The binder covered an exposed strand of a single-stranded DNA-binding protein from Candidatus Ornithospirochaeta, along with a neighboring helix and part of the protein's long C-terminal tail. All structures and binding outcomes here were computed, with no measured affinities behind them.

Target sequence: MNHLNNVLLEGILVDDPKLIPLAEQPESVSLVKFDVASDRFYVDRNGKKACETVFVPIQCWGSLGEKCLERLRKGMTCRTVGRLRLCKWIASDGSSRRAIEIVANHIEFRRPKNGSSPAGTEILEEKDNESDSAGEIEVLYEV

Starting binder, 83 residues: GGEPELYINVNIIIRDSDGEILAVIVRLFRSYDEFRRWLRRISRKYGLRLISYEEWIKIDKDGNEYIFVYAIYEARRRSEYDR

Folding the sequences together gives this model.
């Protein structure tokens, strides 16, 4: 039985995602990693504004990882949905090390504005020859 | 064959000048061209002014991408006079 393990984190990429080589994966499963800096702004008990920043490593496997490598860059805002995972390794001095990372199930990011007008900003520049009914607002709900 | 086309998940709030919500529109479009044509039609009908506009890309665990538009427009009534 799986216990609940789900994390939601929004933050900014500290650096571009990196492809991590895996010698033991004959099926060519990709692993991509990046760090996210997540800020928390709050007012302390004395009424003073404060900020905490956490740096969180994110793992993205397979096709999700490949898409992150293609799409994400340093400085972008992203949202990660995933789970906590304990990662263990042996450091160069022979000591056993461990860290908590997020294994992503889902990544969302705000599309950067790259010189082109968004589709919704040009609405007053073109004509529609279609005849209009009275100026009531119609509600369209489609799934 | 009919291959899947790009789907754009559009989520629009239309409000009046007092900030009251007049409409909430949730709709799928097959392309940005289809979305733009539809948006031009309703904007002309209701006199929409852009308040905010964001696009987000969601990537699921299988690498599928989904486009979400979140926008807020102000509708201005067509009137013979502005008071």
């Amino acid at each position: 039985m799986n216990h609940l393990n789900n994390v939601l984190l929004e933050g900014i990429l500290v650096d571009d995602p990196k492809l991590i080589p895996l010698a033991e994966q004959p099926e060519s499963v990709s692993l991509v990693k990046f760090d996210v800096a997540s800020d928390r702004f709050y007012v302390d008990r004395n009424g003073k504004k404060a900020c905490e920043t956490v740096f969180v490593p994110i793992q993205c496997w397979g096709s999700l990882g490949e898409k992150c490598l293609e799409r994400l860059r340093k400085g972008m805002t992203c949202r990660t949905v995933g789970r906590l995972r304990l990662c263990k390794w042996i450091a160069s001095d022979g000591s056993s090390r461990r860290a908590i990372e997020i294994v992503a199930n889902h990544i969302e990011f705000r599309r950067p504005k790259n010189g082109s007008s968004p589709a919704g900003t040009e609405i007053l520049e073109e004509k529609d020859n279609e005849s209009d009914s009275a100026g009531e607002i119609e509600v369209l709900y489609e799934v | 064959g009919g291959e899947p086309e790009l789907y754009i998940n559009v989520n629009i709030i239309i409000r009046d000048s007092d900030g009251e919500i007049l409409a909430v529109i949730v709709r799928l479009f097959r392309s940005y061209d289809e979305f733009r044509r539809w948006l031009r039609r309703i904007s002309r009908k209701y006199g929409l002014r852009l308040i905010s506009y964001e696009e987000w890309i969601k990537i699921d665990k299988d690498g599928n991408e989904y486009i979400f538009v979140y926008a807020i427009y102000e509708a201005r009534r067509r009137s013979e006079y502005d008071r």

The binder's third strand paired with the target's backbone from Asn105 to Arg111, while its helix and second strand met the tail. Each mutant carried one or more swaps in the binder and was compared with the template, the best design up to that point.

## Mutant 1

The predicted outcome of leucine 50 to valine was no real change in binding. The shorter side chain, on the third strand, rested against the target's Leu124 instead of Thr121, while binder Tyr46 lost a hydrogen bond to the backbone of target Glu136. Either hydrophobic residue seemed to serve, and the template stayed.

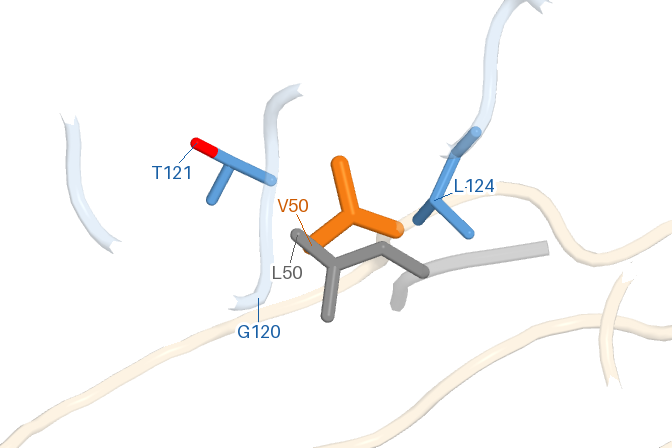
Leucine 50 to valine is shown with the old side chain in gray, the new one in orange, and target Gly120, Thr121 and Leu124 in blue. Dashes in these pictures mark polar contacts in a single prediction; the discussion ignores those that don't recur across predictions.

## Mutant 2

Computationally, the binder carrying lysine 58 to arginine bound more favorably than the template. Both residues lay against the target's His106 and Glu108, but arginine added a salt bridge to Glu108. Its longer reach and broad guanidinium group probably suited that carboxylate better. Although binder Val26 lost contact with target Tyr141, this mutant became the template.

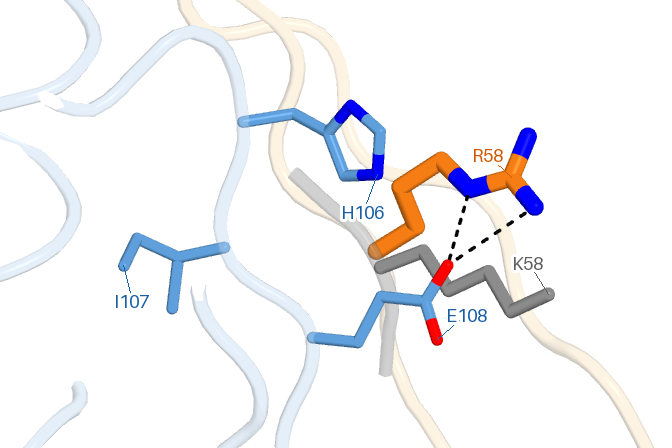
Lysine 58 to arginine is shown with target His106, Ile107 and Glu108.

## Mutant 3

With valine 26 to leucine, arginine 36 to tyrosine, arginine 58 to glutamine and glycine 63 to alanine, predicted binding went down. Neutral Gln58 kept the packing on target His106 and Glu108 but could not form the salt bridge, a plausible cost. The binder also shifted: position 26 lost its backbone pairing with target Glu142, Tyr36 met target Pro118 rather than Ala119, and Ala63 pressed against target Ser63 and Lys67. The swaps were dropped.

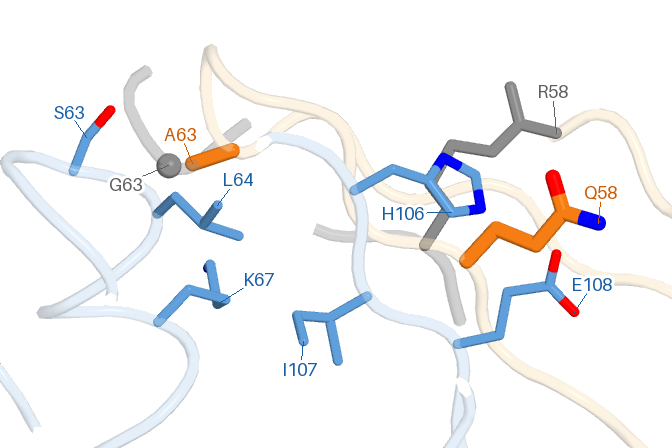
Arginine 58 to glutamine and glycine 63 to alanine are shown with target Ser63, Leu64, Lys67, His106 and Glu108.

## Mutant 4

The result of leucine 22 to isoleucine, arginine 36 to phenylalanine, arginine 58 to glutamate and arginine 78 to leucine was a large loss of predicted binding. The binder could not be placed reliably, so its new contacts were unknown. Glu58 would have faced a like charge in the target's Glu108, making repulsion a reasonable suspect, though the swap was not tested alone. The template stood.

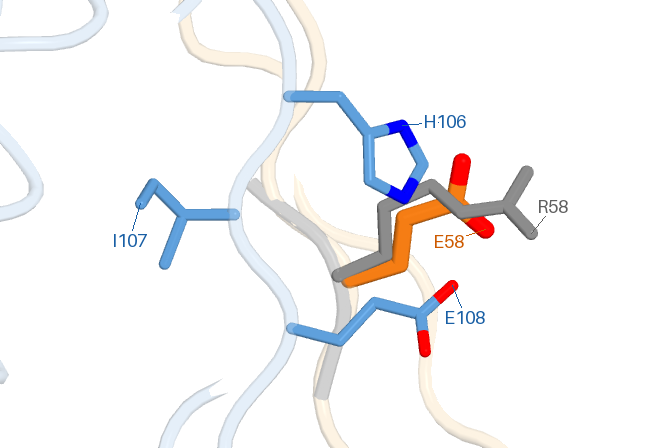
Arginine 58 to glutamate is shown with target His106, Ile107 and Glu108.

## Mutant 5

The binder carrying valine 24 to isoleucine, arginine 36 to leucine, serine 43 to isoleucine and phenylalanine 68 to alanine was computed to bind better than the template. Of the new residues, only Leu36 made firm contact, on the target's Pro118; positions 24 and 43 loosened from target Tyr141 and Ile123. In the shifted pose, binder Glu54 gained a salt bridge to target Arg79, and binder Trp56 reached target Thr77. The benefit may have come from this reseating along the strand. All four swaps entered the template.

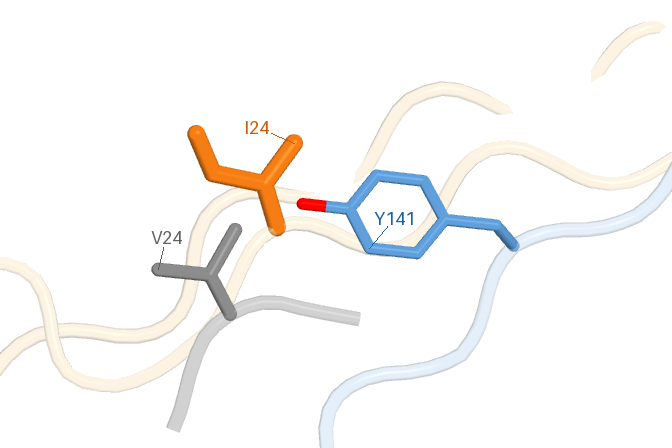
Valine 24 to isoleucine is shown with target Tyr141.

## Mutant 6

When aspartate 62 to serine, glycine 63 to aspartate, arginine 76 to lysine and aspartate 82 to threonine were applied, predicted binding fell. Ser62 gained a backbone hydrogen bond to the target's Lys67, but the other new residues made no lasting contact. Binder Arg58 and Glu65 lost their salt bridges to target Glu108 and Lys67, and binder Lys61 unpaired from target Asn105. Altering the turn at 62 and 63 may have disturbed the strands on either side. Nothing was kept.

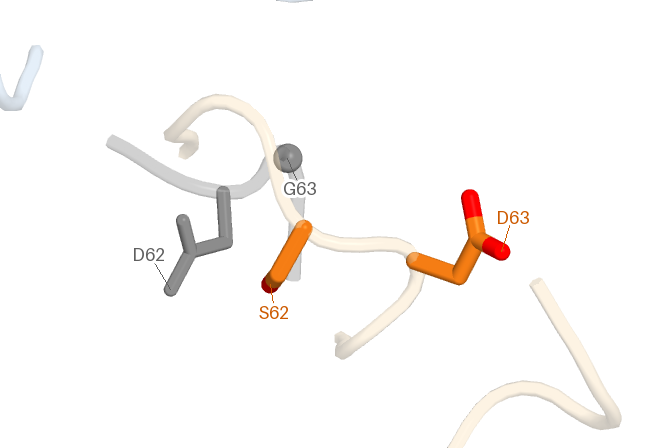
Aspartate 62 to serine and glycine 63 to aspartate are shown with the old binder laid onto the new pose.

## Mutant 7

The predicted outcome of leucine 39 to isoleucine, tyrosine 53 to tryptophan, glutamate 54 to tyrosine and aspartate 62 to serine was a steep loss of binding. Tyr54 gave up the salt bridge to the target's Arg79 and only grazed Arg110. As the binder moved, the bulkier Trp53 sat loosely by target Pro118 and Ala119, where tyrosine had fitted closely. Either change could have contributed, and the mutant was discarded.

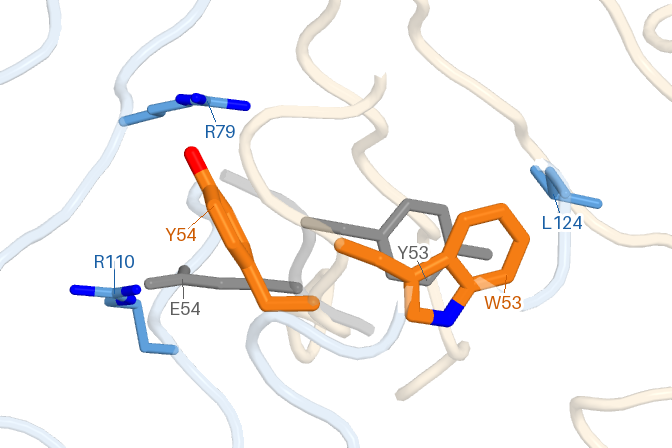
Tyrosine 53 to tryptophan and glutamate 54 to tyrosine are shown with target Arg79, Arg110 and Leu124, the old binder laid onto the new pose.

## Mutant 8

Computationally, the binder with isoleucine 14 to valine, glutamate 65 to methionine, arginine 77 to glutamine and arginine 83 to leucine bound comparably to the template, which was retained. Met65 traded salt bridges with the target's Lys67 and Arg71 for packing on Arg71, and in a shifted pose Val14 reached target Ile137. Positions 77 and 83 stayed clear of the target. The charge at 65 appeared replaceable, at least in this combination.

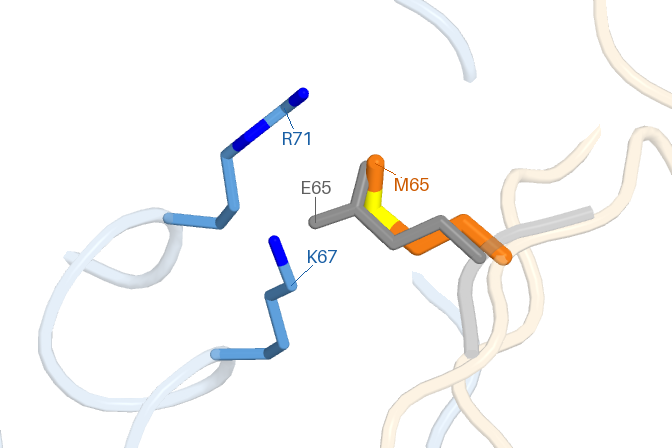
Glutamate 65 to methionine is shown with target Lys67 and Arg71.

## Mutant 9

With arginine 58 to lysine, glycine 63 to aspartate, tyrosine 70 to phenylalanine and tyrosine 73 to tryptophan, predicted binding dropped sharply. No dependable bound structure emerged. In the template, binder Arg58 and Tyr70 both engaged the target's Glu108. Lysine had earlier failed to bridge to it, and phenylalanine lacks tyrosine's hydrogen-bonding hydroxyl. Weakening both partners may have been costly, though the other swaps could have shared the blame. None was retained.

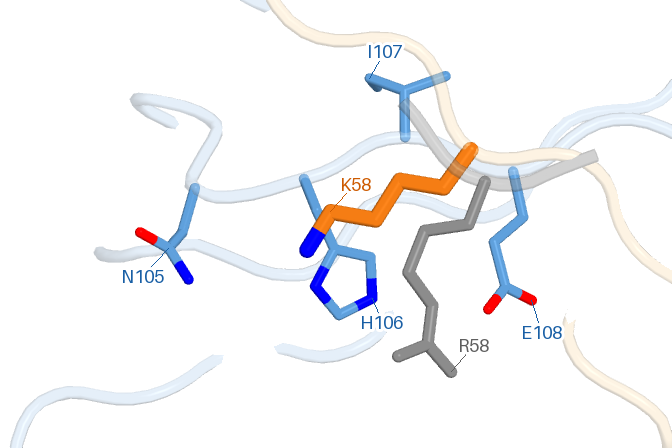
Arginine 58 to lysine is shown with target Asn105, His106, Ile107 and Glu108, the mutant laid onto the earlier design's pose.

## Mutant 10

Proline 4 to aspartate, isoleucine 14 to valine, leucine 39 to alanine and leucine 50 to valine together gave no real change in predicted binding. Positions 4 and 14 lay off the interface. In a shifted pose, Ala39 lost a marginal contact with the target's Ala119, and Val50 only brushed Gly120, where leucine had packed. These tail contacts seemed to matter little, and the template stayed.

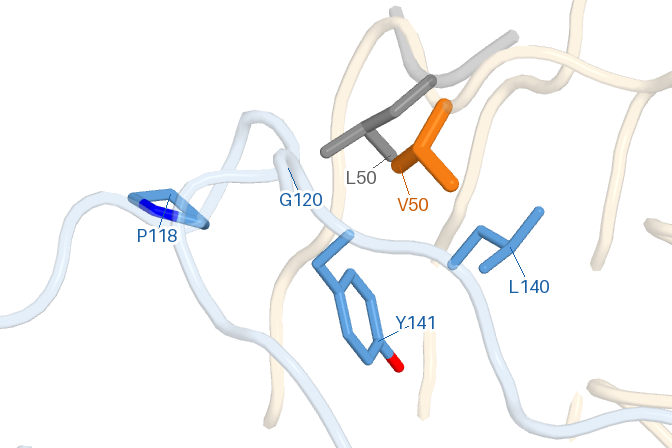
Leucine 50 to valine is shown with target Pro118, Gly120, Leu140 and Tyr141, the old binder laid onto the new pose.

## Mutant 11

The binder carrying isoleucine 14 to valine alone was computed to bind about as well as the template. The pose moved, but neither residue on this first strand held a contact with the target, consistent with the lack of effect. The swap was left out.

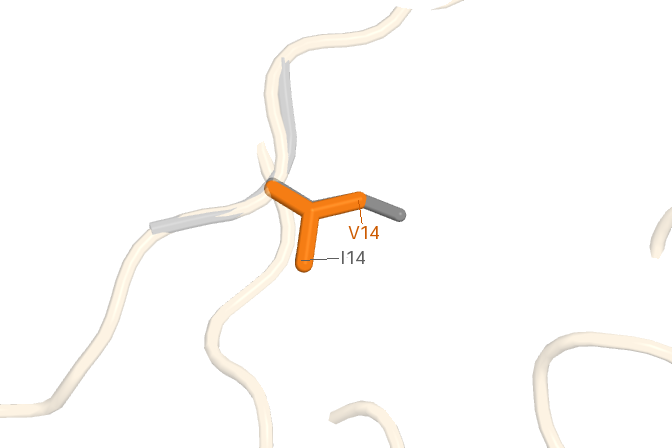
Isoleucine 14 to valine is shown with the old binder laid onto the new pose.

## Mutant 12

When isoleucine 14 to lysine, glutamate 54 to tyrosine, lysine 61 to valine and alanine 75 to methionine were applied, predicted binding fell steeply. Val61 preserved the backbone hydrogen bond to the target's Asn105, and Met75 reached target Ile137. Tyr54 leaned on target Arg110 but again forfeited the Arg79 salt bridge. As in mutant 7, the binder shifted and its Leu36 and Ile67 left target Pro118 and Arg111. That recurrence cast suspicion on the shared swap at 54. The template was unchanged.

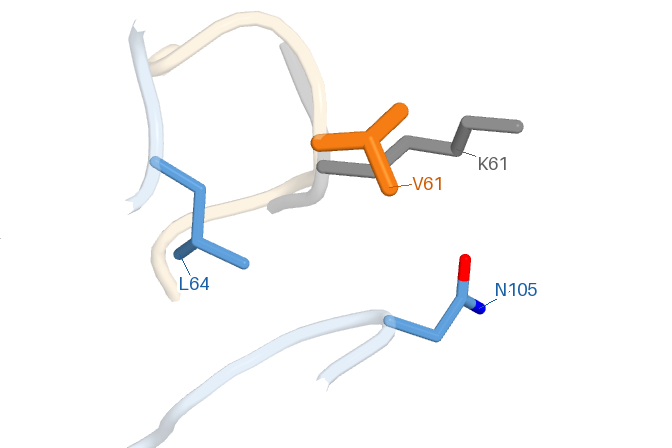
Lysine 61 to valine is shown with target Leu64 and Asn105.

## Mutant 13

The outcome of alanine 23 to leucine, arginine 40 to lysine, glutamate 55 to methionine and aspartate 62 to glutamate was a loss of predicted binding. Glu55 had held the target's Arg111 through both backbone pairing and a salt bridge. In the shifted pose, Met55 lay instead against target Thr121 and Leu124. Lys40 lost the salt bridge to target Glu122, while Leu23 gained contact with target Ile137 and Val139. Extra tail packing apparently did not repay the lost polar bonds, and the swaps were dropped.

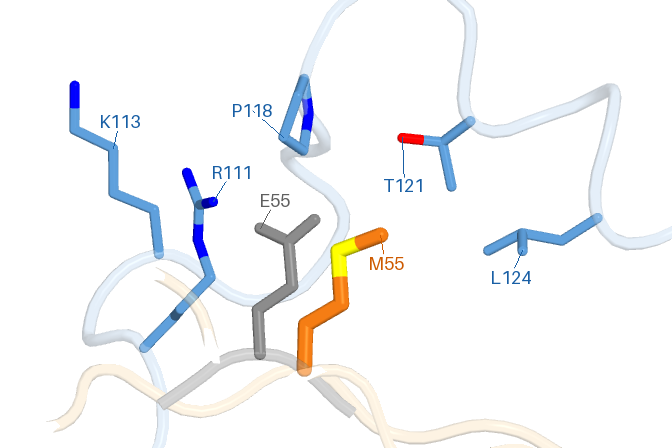
Glutamate 55 to methionine is shown with target Arg111, Thr121 and Leu124.

## Mutant 14

Computationally, the binder with glutamate 3 to aspartate bound much like the template. The swap preserved the charge in a loop with no stable target contact. Binder Ile21 picked up target Val143 without evident benefit, and the template stayed.

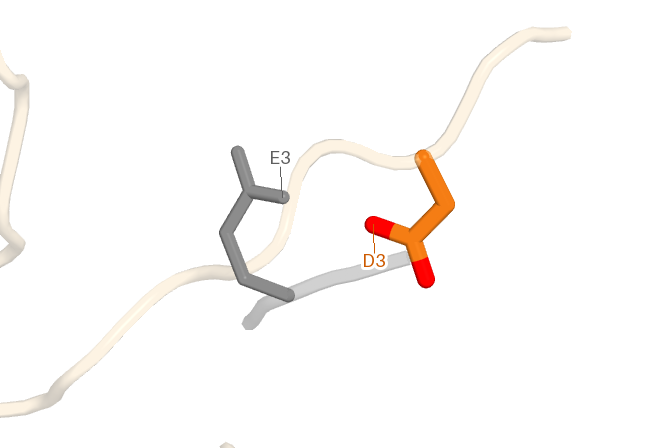
Glutamate 3 to aspartate is shown with the old binder laid onto the new pose.

## Mutant 15

With asparagine 64 to lysine, predicted binding stayed flat. The pose shifted, but neither side chain engaged the target from the start of the fourth strand, so the added charge seemingly found no partner. It was not carried forward.

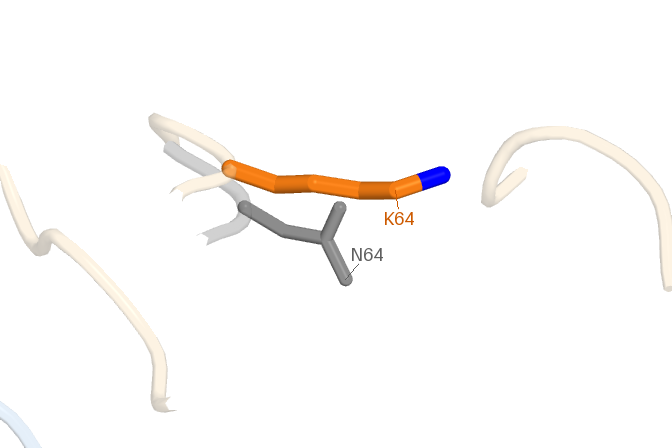
Asparagine 64 to lysine is shown with no target residue close enough to draw.

## Mutant 16

The result of leucine 48 to methionine, glutamate 54 to lysine, isoleucine 59 to valine and lysine 61 to glutamate was weaker predicted binding. Lys54 replaced the salt bridge to the target's Arg79 with a positive charge close to Arg110. The smaller Val59 still touched target Leu64 and Lys67 but no longer reached Arg71 or Phe109. Backbone pairing at 59 and 61 survived, so charge repulsion and thinner packing were the likelier causes. The template stood.

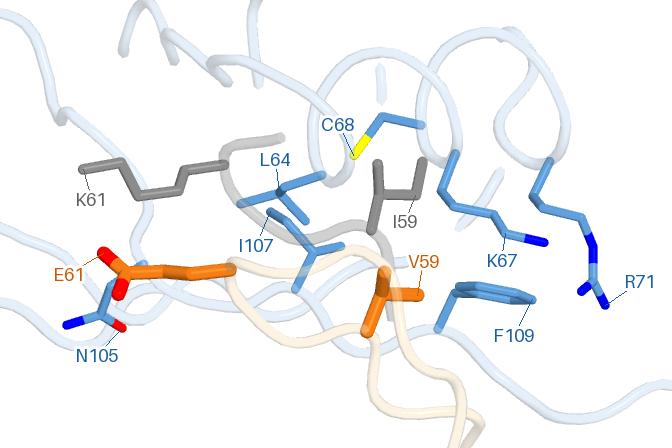
Isoleucine 59 to valine and lysine 61 to glutamate are shown with target Leu64, Lys67, Arg71, Asn105 and Phe109.

## Mutant 17

The binder carrying asparagine 9 to leucine, valine 26 to aspartate, leucine 50 to valine and tyrosine 73 to phenylalanine was computed to bind more favorably than the template, and replaced it. The pose shifted, and position 50 moved from the target's Gly120 to Leu124. Phe73 lost tyrosine's hydrogen bond and packing with target Ala119, while Leu9 and Asp26 made no lasting contact. Since Val50 had brought no benefit in mutants 1 and 10, these contacts did not explain the gain.

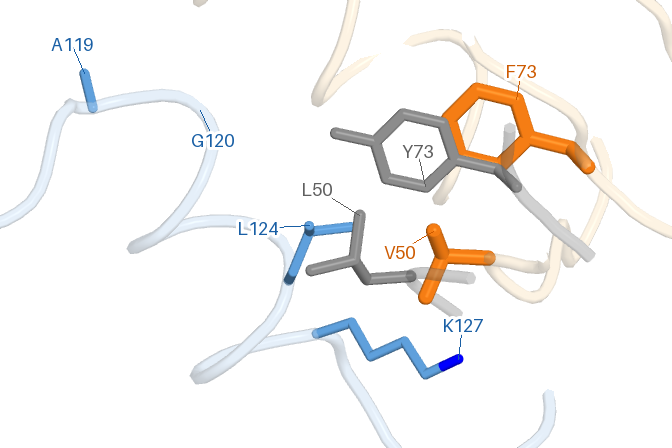
Leucine 50 to valine and tyrosine 73 to phenylalanine are shown with target Ala119, Gly120, Leu124 and Lys127.

## Mutant 18

When tyrosine 32 to asparagine, leucine 39 to tryptophan, isoleucine 57 to tyrosine and aspartate 62 to isoleucine were applied, predicted binding went down. Tyr57 kept isoleucine's contacts with the target's Phe109 and Arg111 and added a hydrogen bond to Arg111, while Trp39 stayed on target Ile123. However, the binder shifted, Asn32 moved from target Ala119 to Pro118, and binder Val50 and Glu65 let go of target Leu124 and Lys67. No single cause stood out, and nothing was kept.

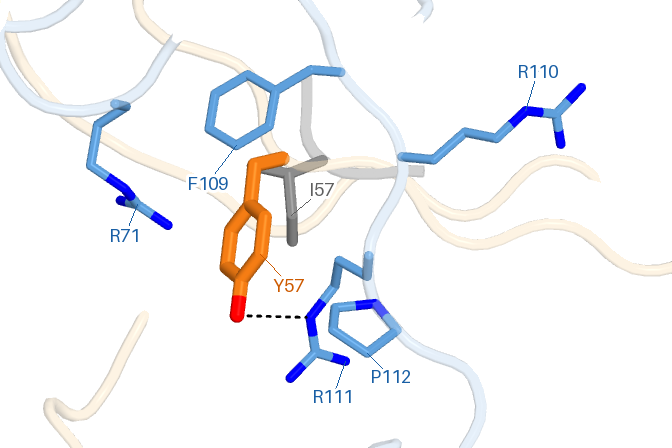
Isoleucine 57 to tyrosine is shown with target Arg71, Phe109 and Arg111.

## Mutant 19

The predicted outcome of aspartate 26 to asparagine, leucine 36 to isoleucine, isoleucine 57 to arginine and glycine 63 to leucine was a large loss of binding. The complex could not be modelled with confidence. Arg57 would have put a positive charge beside the target's Arg111, where isoleucine had packed, and Leu63 may have strained the turn, as glycine adopts backbone angles that other residues resist. The swaps were discarded.

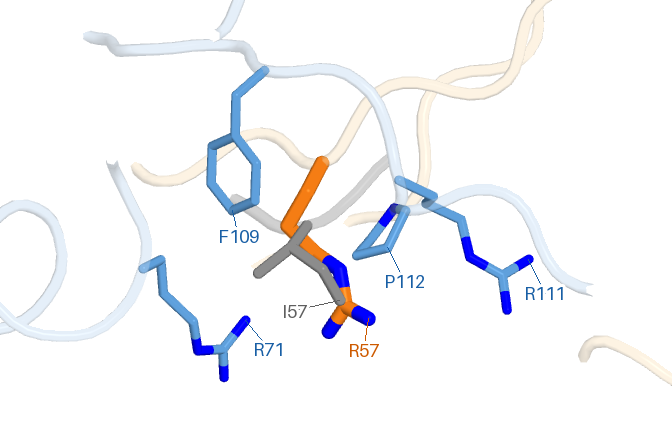
Isoleucine 57 to arginine is shown with target Arg71, Phe109, Arg111 and Pro112.

## The final design

The best design was mutant 17, which accumulated the swaps of mutants 2 and 5 as well as its own. Its interface was confidently modelled, and its predicted binding was far better than that of the starting binder.

Final sequence: GGEPELYILVNIIIRDSDGEILAIIDRLFRSYDEFLRWLRRIIRKYGLRVISYEEWIRIDKDGNEYIAVYAIFEARRRSEYDR

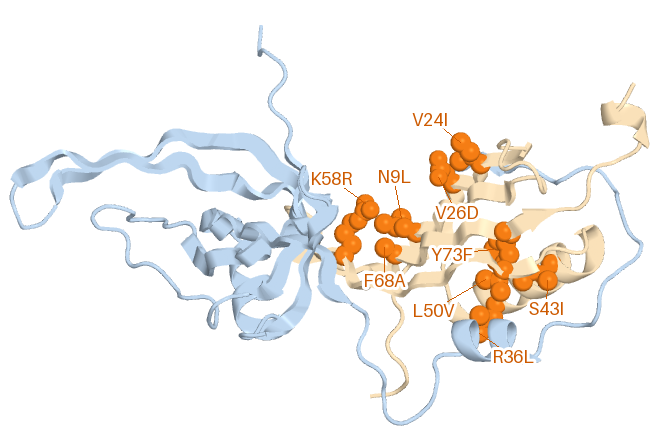
The final complex is shown with the target in pale blue, the binder in pale orange, and side chains that differ from the start as orange spheres.

## What the target wants

The predictions favored a binder strand whose backbone at 55, 57, 59 and 61 paired with the target's Arg111, Phe109, Ile107 and Asn105. Along it they favored glutamates at 54 and 55 for target Arg79 and Arg111, and arginine at 58, supported by Tyr70, for target Glu108. Binder Trp56, never varied, spread over target Thr77, Arg79 and Glu108 to Arg110. Isoleucines suited 57, against target Phe109, and 59, against target Leu64, Lys67 and Phe109.

The target's tail took mostly nonpolar packing from binder positions 32, 36, 39, 50 and 53, but those contacts moved between models and seemed less dependable. Binder Glu65 complemented target Lys67 and Arg71, though methionine was tolerated.

The predictions argued against removing the acid at 54 or 55, placing a neutral or acidic residue at 58, putting a positive charge at 57, or shortening Ile59. Every mutant that altered the turn at Asp62 or Gly63 also had weaker predicted binding. These cautions all rested on combined swaps; the only predicted gain isolated to one swap came from lysine 58 to arginine, facing the target's Glu108.